Engineer: A tryptophan just before the active-site cysteine pair marks this site on bacterial thioredoxin 2.

The target sequence: MSGKYFEATDQNFQAEILNSDKVALVDFWAAWCGPCMMLGPVIEELAGDYEGKAIIAKLNVDENPNTAGQYGIRSIPTMLIIKGGKVVDQMVGALPKNMIAKKLDEHIG

The starting antibody Fv: VH: EVQLVESGGGLVKPGGSLKLSCTASGFTFSKYHFSWVRQTPEKRLEWVAFIDKGGLFKYYPDTVKGRFTISRDNAENTLYLQMSSLKSEDTAIYYCARNDKGAPEYWGLGTTLTVSS VL: DIQMTQSPSSLSASLGGRVTITCKASQDVYKMLAWYQHKPGKGPRLLIHYASKLAPGIPSRFSGSGSGRDYSFSISNLEPEDVATYYCLQQFMPQSFGAGTKLELK

Computed backbone of the complex, before any changes:
């Protein structure tokens, strides 16, 4: 089931991702990144599946260089799992939905 | 008008090093991604490096990874390609290109690298 | 990496005629595909990007189409200045070019 992911930006990252009491999955991507396009539909499905349970977000590194730089993102796609304002897990590359969900479930709760 | 001028090509022995430069004018350099693309003697085009507008993401094909480094100086409107451990198969005309809308759109005229004993 | 298979490797056609060149990608490139013209002594010239969109200043006798893995490029009403080598490029990083198609006039 597909849903609408949260659009994370340099301007809203602190308030909406870091200060949230929910676990967040943040997909760092760009339009020039082929594997990022493969991951897109998976992120949309996760956004539907985790509505109300976790924040499922995407951050465009071309438009939001400060956040990408702050977290040392040097390869995309990269997904960060953030809990309590801190990175608690990281996944690099386009991964199957079940692997992403498993890692996200480890931190929810 | 968009202008890209490559320089620094020449003759180098195998194992040697060379740094190419690309000077840009006619646009806001810091707003664009850049690539280096080479044309081999066999007339194939090969992408050899990419750098994003912020300088955070640098990509290379396996054939040059670890030997070539792309960099940019936004204050000087200049793109660089540092090449080391050069091989005969690196012989080519090297073009710098400004990436617009996901593609190299504006290209220089190229600078020639010859790697020969 | 995404491999591009470009066909044919060479073409011969008459002035005023029409030619078609194809590229097949090893996986879906989501219309992120460009076509270039390259003449000796010059930098490559972007003709088409996003599979079908003409670059600024390119005449409408150049056209492109396709989706998924399969893309086509055509030149109609061939002119002498169209003698060149043509390349496709998949526009994602890491980028890859087709092997090229050399166009000659009969």
């Amino acid at each position: 089931m597909s849903g609408k992911y949260f659009e994370a930006t340099d301007q809203n990252f602190q308030a909406e991702i870091l200060n949230s009491d929910k676990v967040a999955l943040v997909d760092f991507w760009a339009a020039w990144c082929g594997p990022c396009m493969m991951l897109g539909p998976v992120i949309e499905e996760l956004a539907g599946d985790y509505e109300g349970k976790a924040i499922i977000a995407k951050l465009n590194v071309d438009e939001n260089p400060n956040t990408a730089g702050q977290y040392g993102i040097r390869s995309i796609p990269t997904m960060l799992i953030i809990k309590g304002g801190k990175v608690v897990d990281q996944m690099v590359g386009a991964l199957p939905k079940n692997m992403i969900a498993k890692k996200l479930d480890e931190h929810i709760g | 008008e968009v202008q890209l001028v490559e320089s620094g090509g020449g003759l180098v022995k195998p194992g040697g090093s060379l740094k190419l430069s690309c000077t840009a004018s006619g646009f806001t350099f810091s707003k664009y991604h850049f690539s280096w693309v080479r044309q081999t003697p066999e007339k194939r085009l090969e992408w050899v490096a990419f750098i994003d507008k912020g300088g955070l993401f640098k990509y290379y094909p396996d054939t040059v990874k670890g030997r070539f480094t792309i960099s940019r100086d936004n204050a000087e409107n200049t793109l660089y390609l540092q090449m080391s451990s050069l091989k005969s198969e690196d012989t080519a005309i090297y073009y710098c290109a400004r990436n617009d809308k996901g593609a190299p759109e504006y290209w220089g005229l190229g600078t020639t690298l010859t790697v020969s004993s | 990496d995404i491999q591009m298979t470009q066909s044919p490797s060479s073409l011969s056609a008459s002035l005023g005629g029409r030619v078609t060149i194809t590229c097949k990608a090893s996986q879906d490139v989501y219309k992120m595909l460009a076509w270039y013209q390259h003449k000796p002594g010059k930098g490559p010239r972007l003709l088409i990007h996003y599979a079908s969109k003409l670059a600024p200043g390119i005449p409408s006798r150049f056209s492109g189409s396709g989706s998924g893995r399969d893309y086509s490029f055509s030149i109609s009403n061939l002119e002498p200045e169209d003698v060149a080598t043509y390349y496709c490029l998949q526009q994602f990083m890491p980028q890859s070019f087709g092997a090229g198609t050399k166009l000659e006039l009969k």

How should I read what follows?

Analyst: Structures and binding effects alike are computed, and none has been checked by experiment. Numbering is sequential along each chain, and residues without a VH or VL label are the target's. Each step is compared with the parent, the best design so far.

Engineer: What does VH p.Phe57Pro + VL p.Phe92Tyr do?

Analyst: The modelled interface deteriorates sharply, leaving no reliable pose. In the parent, VH Phe57 in CDR-H2 lies against Trp32, Val61 and the loop from Ile73 to Ile76, while VL Phe92 in CDR-L3 covers Trp32, Cys33, Gly34 and Met37. Proline probably cannot fill the broad VH site, though the edits are not separated.

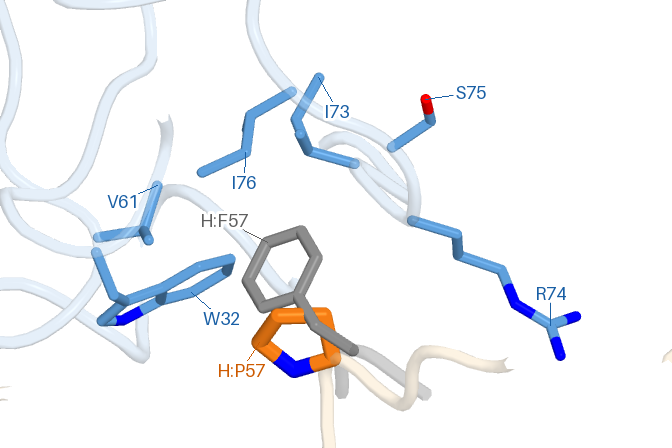
VH p.Phe57Pro on the parent's pose near Trp32 and Ile76, with the old side chain gray, the new orange and target residues blue. In every panel, a dashed line is a polar contact in that particular model; only those that persist from model to model count as bonds in the text.

Engineer: And VL p.Tyr30Val + VL p.Phe92Tyr?

Analyst: The modelled interface holds level, and the parent stays. Valine in CDR-L1 gives up a marginal touch on Met38. VL Tyr92 keeps only Gly34 and Met37, while VL Met93 gains a backbone hydrogen bond to Gly34. That tyrosine is tolerated here points toward VH Pro57 as the earlier problem.

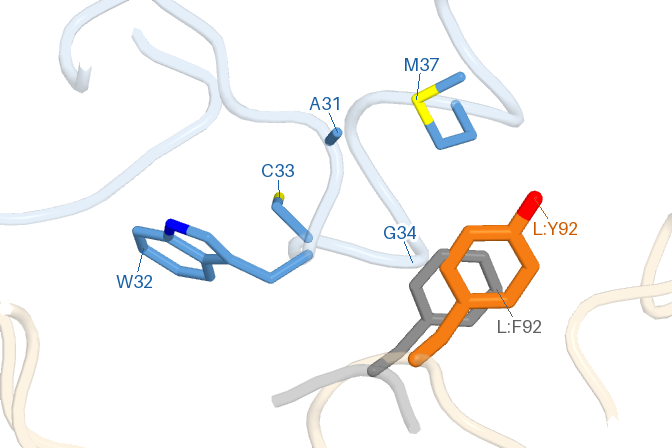
VL p.Phe92Tyr beside Trp32, Gly34 and Met37.

Engineer: What about VH p.His33Tyr + VH p.Tyr59Pro?

Analyst: A severe deterioration, with no dependable placement. The parent's VH His33, in CDR-H1, hydrogen-bonds to Asp62, and VH Tyr59 rests on Trp32 and bonds to the Ile76 backbone. A bulkier ring or proline's constrained backbone could disturb this arrangement.

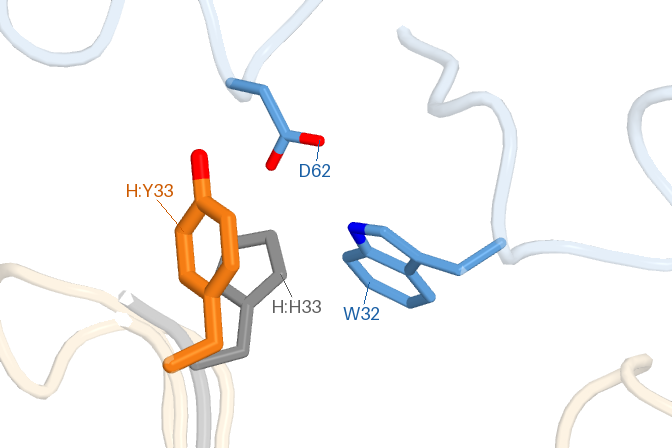
VH p.His33Tyr on the parent's pose near Trp32 and Asp62.

Engineer: How does VH p.Tyr59Leu + VL p.Met93Ala fare?

Analyst: The modelled interface deteriorates badly, and the pose is uncertain. Both original side chains touch Trp32, so shrinking them together may leave it poorly covered. Alanine could still make VL Met93's backbone bond to Trp32, but lacks its nonpolar reach.

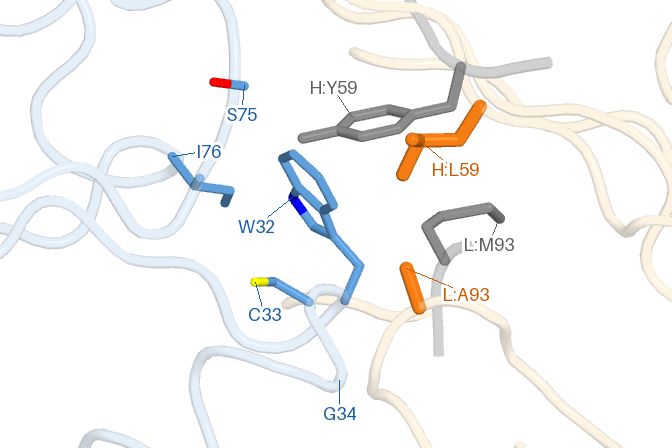
VH p.Tyr59Leu + VL p.Met93Ala around Trp32, Gly34 and Ile76.

Engineer: Then VH p.His33Thr + VH p.Phe50Leu?

Analyst: It deteriorates steeply, without a credible pose. Threonine may be too short to reach Asp62, and leucine lacks the flat face that VH Phe50, in CDR-H2, sets against Trp32. Either could be responsible.

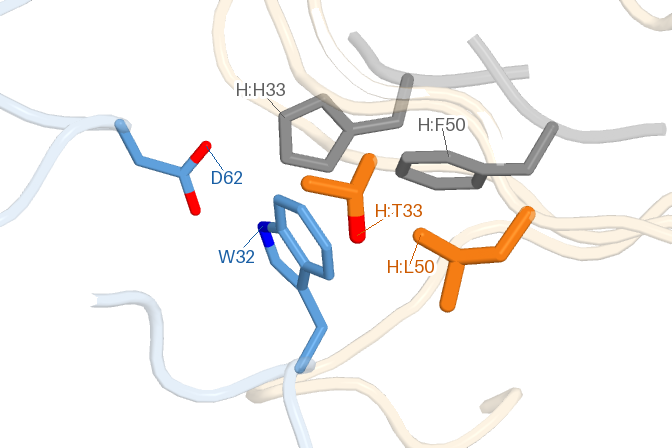
VH p.His33Thr + VH p.Phe50Leu near Trp32 and Asp62.

Engineer: What comes of VH p.Tyr59Val + VL p.Tyr30Asp?

Analyst: Little change in the modelled interface, so the parent remains. Valine only grazes Trp32 and loses the Ile76 bond, and aspartate makes no lasting contact. VL Phe92 leaves Trp32 and Cys33, while VL Met93 adds the Gly34 bond. VH Tyr59 thus seems dispensable, at least in this pairing.

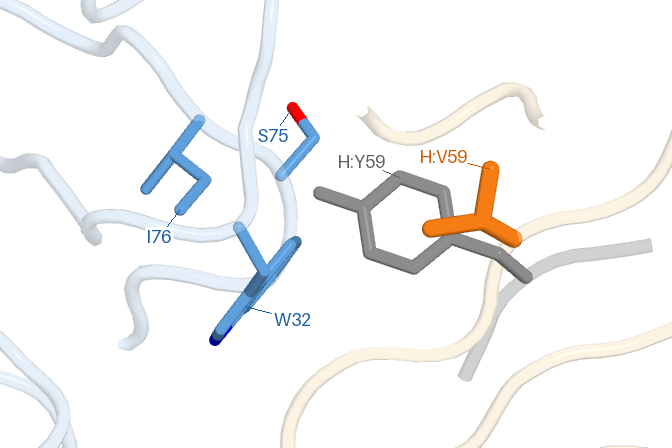
VH p.Tyr59Val near Trp32, Ser75 and Ile76.

Engineer: And VH p.Phe50Ile + VH p.Leu56His?

Analyst: The modelled interface deteriorates heavily, and no pose is trustworthy. Isoleucine removes a ring from Trp32, while histidine brings polarity to where VH Leu56 meets the helical Ala68 and Gly69. Poorer nonpolar packing at either spot is plausible.

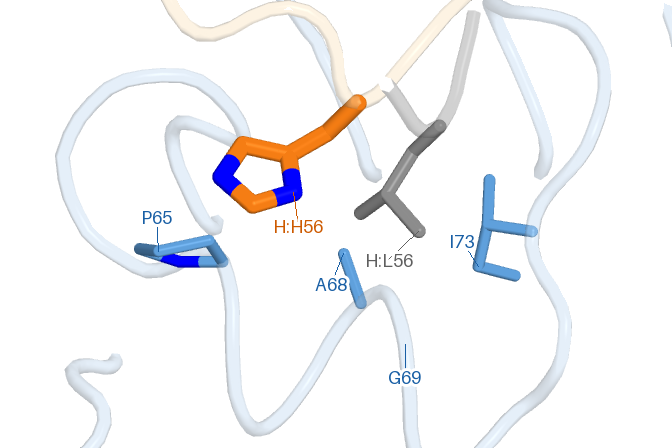
VH p.Leu56His beside Pro65, Ala68 and Gly69.

Engineer: What happens with VH p.Leu56Tyr + VH p.Phe57His?

Analyst: A large deterioration, with the placement unresolved. Histidine is smaller and more polar than phenylalanine, so it probably suits Trp32, Val61 and Ile76 less well. Tyrosine might also crowd the helix at Ala68.

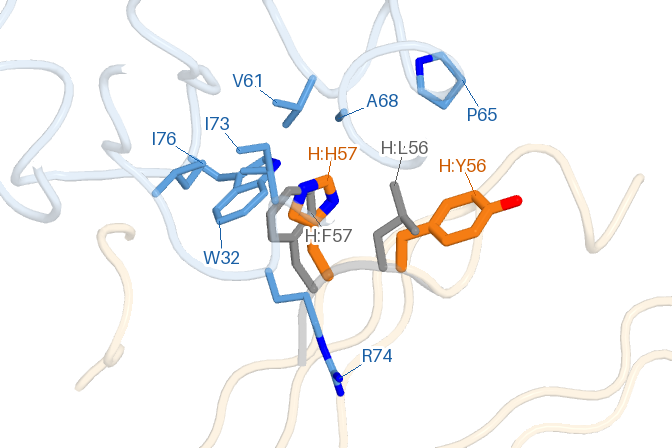
VH p.Leu56Tyr + VH p.Phe57His on the parent's pose near Trp32, Ala68 and Ile76.

Engineer: How about VH p.Phe50His + VH p.Tyr59Phe?

Analyst: The modelled interface deteriorates greatly and has no settled pose. Phenylalanine lacks the hydroxyl for bonding to Ile76, but so does the tolerated valine. Suspicion therefore falls more on the polar VH His50 beside Trp32.

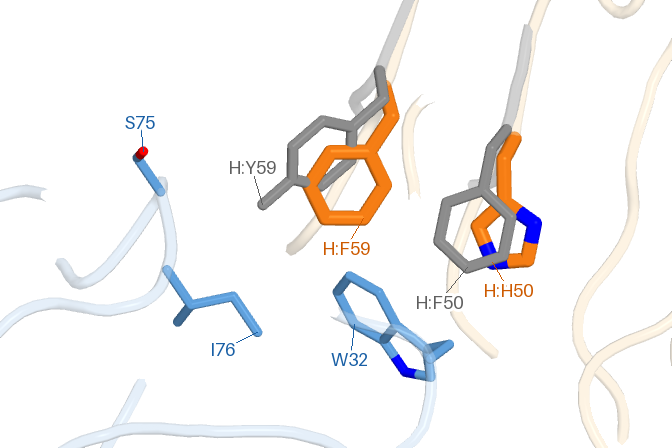
VH p.Phe50His + VH p.Tyr59Phe on the parent's pose near Trp32 and Ile76.

Engineer: What does VH p.Gly102Thr + VL p.Tyr30Phe give?

Analyst: The modelled interface improves, and both edits pass into a new parent. Glycine in CDR-H3 has no stable contact, whereas threonine packs against Trp32. VL Phe30 loses the faint Met38 touch. The added packing is the likelier cause, though neither edit appears alone.

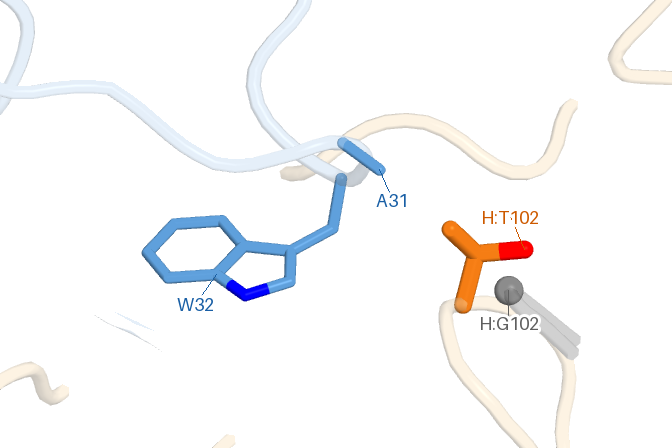
VH p.Gly102Thr next to Ala31 and Trp32.

Engineer: From that parent, VH p.His33Phe + VL p.Phe92Met?

Analyst: It deteriorates drastically, with no convincing pose. Phenylalanine cannot hydrogen-bond to Asp62, and flexible methionine replaces a ring that now lies on Cys33, Gly34 and Met37. Both losses may matter.

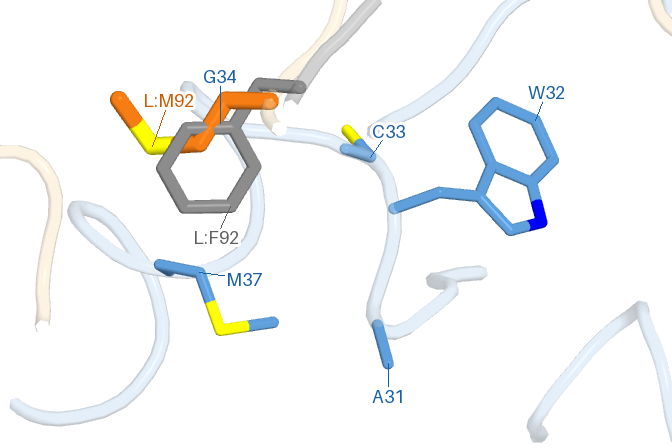
VL p.Phe92Met near Cys33, Gly34 and Met37.

Engineer: And VH p.Leu56Asn + VL p.Phe92Tyr?

Analyst: The modelled interface is essentially unchanged, and neither edit is kept. Asparagine trades Ala68 and Gly69 for Arg74, and tyrosine retains Gly34 and Met37 but not Cys33. So VH position 56 can accept some polarity, which makes VH Ile50 the stronger suspect in its earlier pairing.

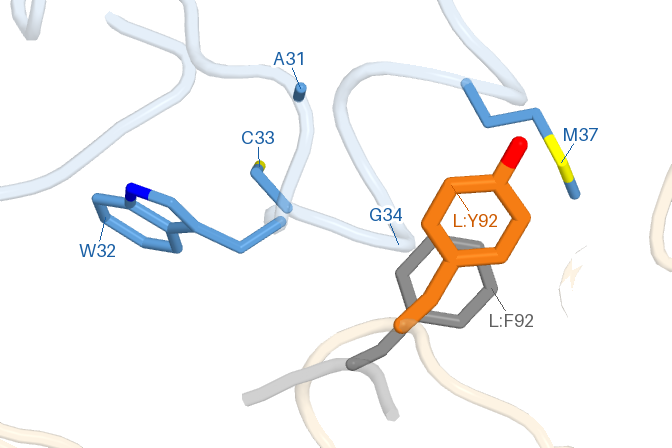
VL p.Phe92Tyr beside Cys33, Gly34 and Met37.

Engineer: What follows from VH p.Leu56Glu + VH p.Phe57Ser?

Analyst: The modelled interface deteriorates sharply, and the pose is again unreliable. Serine would leave most of VH Phe57's site empty, while glutamate brings charge toward Ala68 and Gly69. The missing ring seems the greater cost.

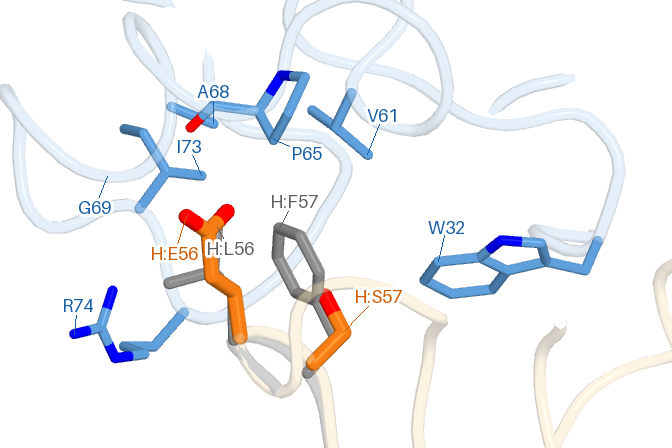
VH p.Leu56Glu + VH p.Phe57Ser on the parent's pose near Trp32, Ala68 and Arg74.

Engineer: Then VH p.His33Tyr + VL p.Phe92Ile?

Analyst: A severe deterioration, lacking any firm placement. Tyrosine may not fit where histidine meets Asp62, and branched isoleucine may cover Gly34 and Met37 less well than a flat ring. Their shares cannot be told apart.

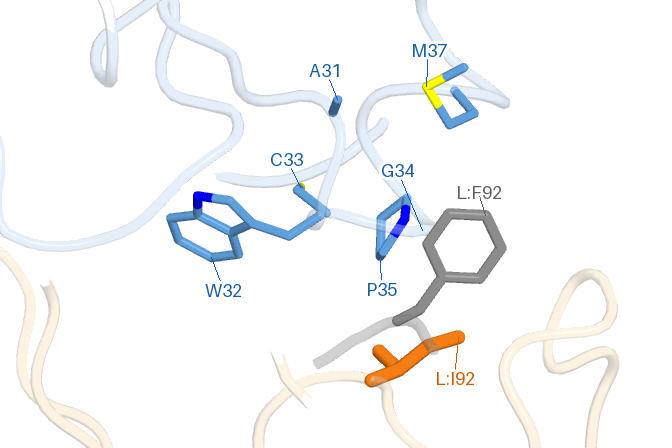
VL p.Phe92Ile near Cys33, Gly34 and Met37.

Engineer: What about VH p.Gly54Asn + VL p.Phe92Trp?

Analyst: The modelled interface improves, and the pair carries forward. Where glycine in CDR-H2 has no steady contact, asparagine bonds to the Asp62 backbone and rests on Pro65. Tryptophan covers Gly34 and Met37, dropping Cys33. VH His33 and VH Lys53 lose their hydrogen bonds to Asp62, while VH His33 gains Trp32 and VH Leu56 gains Pro65. Either edit could drive the benefit.

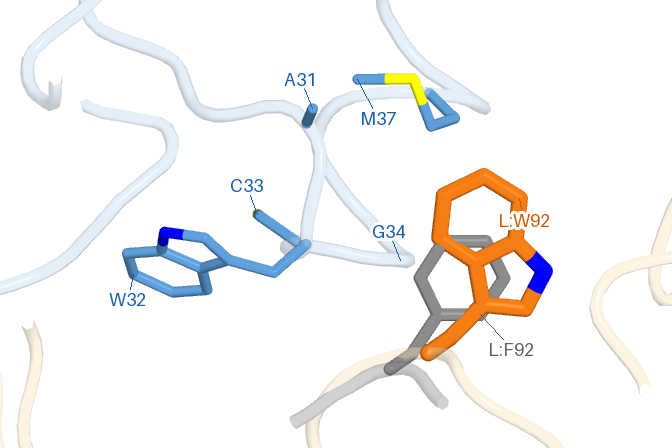
VL p.Phe92Trp beside Gly34 and Met37.

Engineer: And VH p.Phe57Tyr + VH p.Thr102Asn?

Analyst: The modelled interface deteriorates greatly. Tyrosine keeps the ring's contacts except Ser75 and adds a bond to the Ile73 backbone. Asparagine stays on Trp32 and bonds to the Ala31 backbone. These contacts do not explain the drop, though burying polar groups may cost more than the new bonds return.

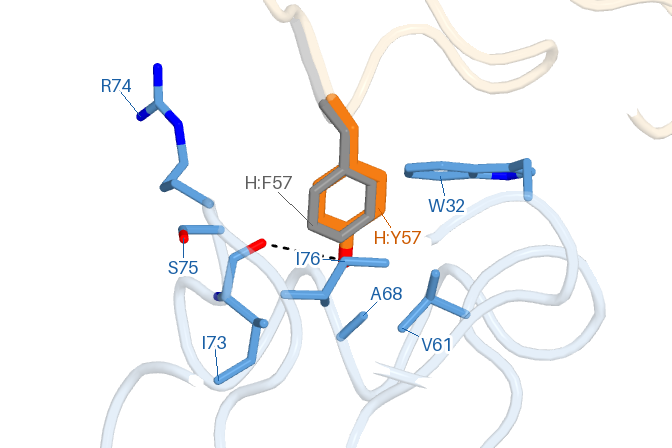
VH p.Phe57Tyr among Trp32, Val61, Ile73 and Ile76.

Engineer: How does VL p.Leu33Val + VL p.Trp92Tyr compare?

Analyst: The modelled interface stays about even, so the parent stands. Neither residue at VL position 33 engages the target. Tyrosine covers Gly34 and Met37 as tryptophan does, and VH His33 and VH Lys53 regain their Asp62 bonds without a net benefit. This hints that VH Asn54 matters more than the choice of ring.

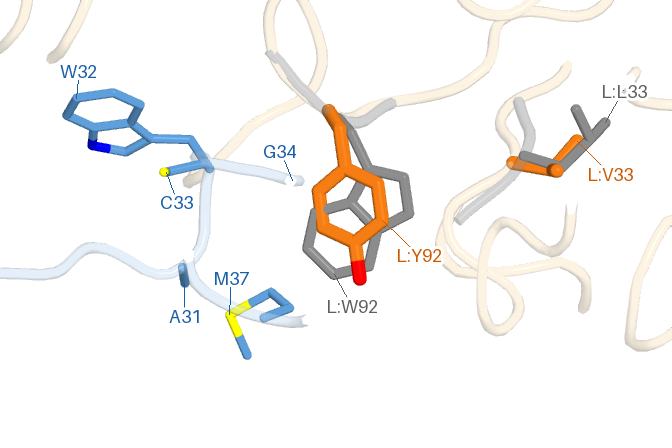
VL p.Leu33Val + VL p.Trp92Tyr, with Trp32, Gly34 and Met37.

Engineer: Which design is best overall?

Analyst: The one carrying VH p.Gly54Asn + VH p.Gly102Thr + VL p.Tyr30Phe + VL p.Phe92Trp. Its modelled interface is much improved over the start, though predicted with only moderate confidence.

Its sequence: VH: EVQLVESGGGLVKPGGSLKLSCTASGFTFSKYHFSWVRQTPEKRLEWVAFIDKNGLFKYYPDTVKGRFTISRDNAENTLYLQMSSLKSEDTAIYYCARNDKTAPEYWGLGTTLTVSS VL: DIQMTQSPSSLSASLGGRVTITCKASQDVFKMLAWYQHKPGKGPRLLIHYASKLAPGIPSRFSGSGSGRDYSFSISNLEPEDVATYYCLQQWMPQSFGAGTKLELK

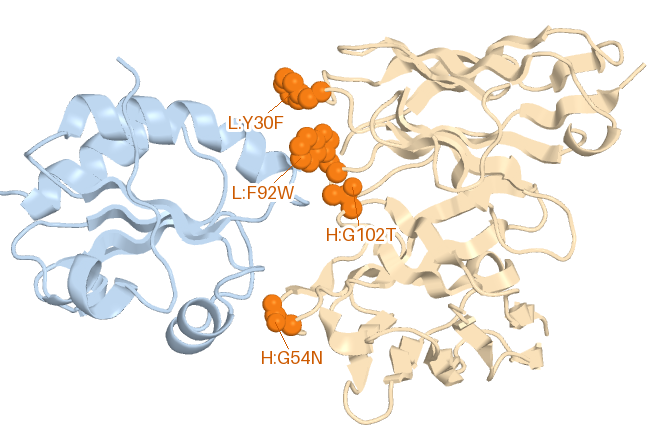
The final complex, with the target pale blue, the binder pale orange and side chains that differ from the start as orange spheres.

Engineer: So what does this target want from a binder?

Analyst: The predictions favor enclosing Trp32 with VH His33, Phe50, Tyr59 and Thr102, together with VL Met93, whose backbone bonds to Trp32 and Gly34. They favor phenylalanine at VH position 57, spanning Trp32, Val61 and the Ile73 loop, and an aromatic ring at VL position 92 over Gly34 and Met37. At the acidic edge, VH Asn54 bonds to the Asp62 backbone and VH Lys53 forms a salt bridge with Glu63, although VH Asp52 remains near Asp62's like charge.

VH positions 56 and 59 and VL position 30 allow some latitude. With the caveat that all edits come in pairs, the predictions argue against replacing VH His33, Phe50 or Phe57, removing the ring at VL position 92, or adding polar groups to well-packed positions just to gain hydrogen bonds.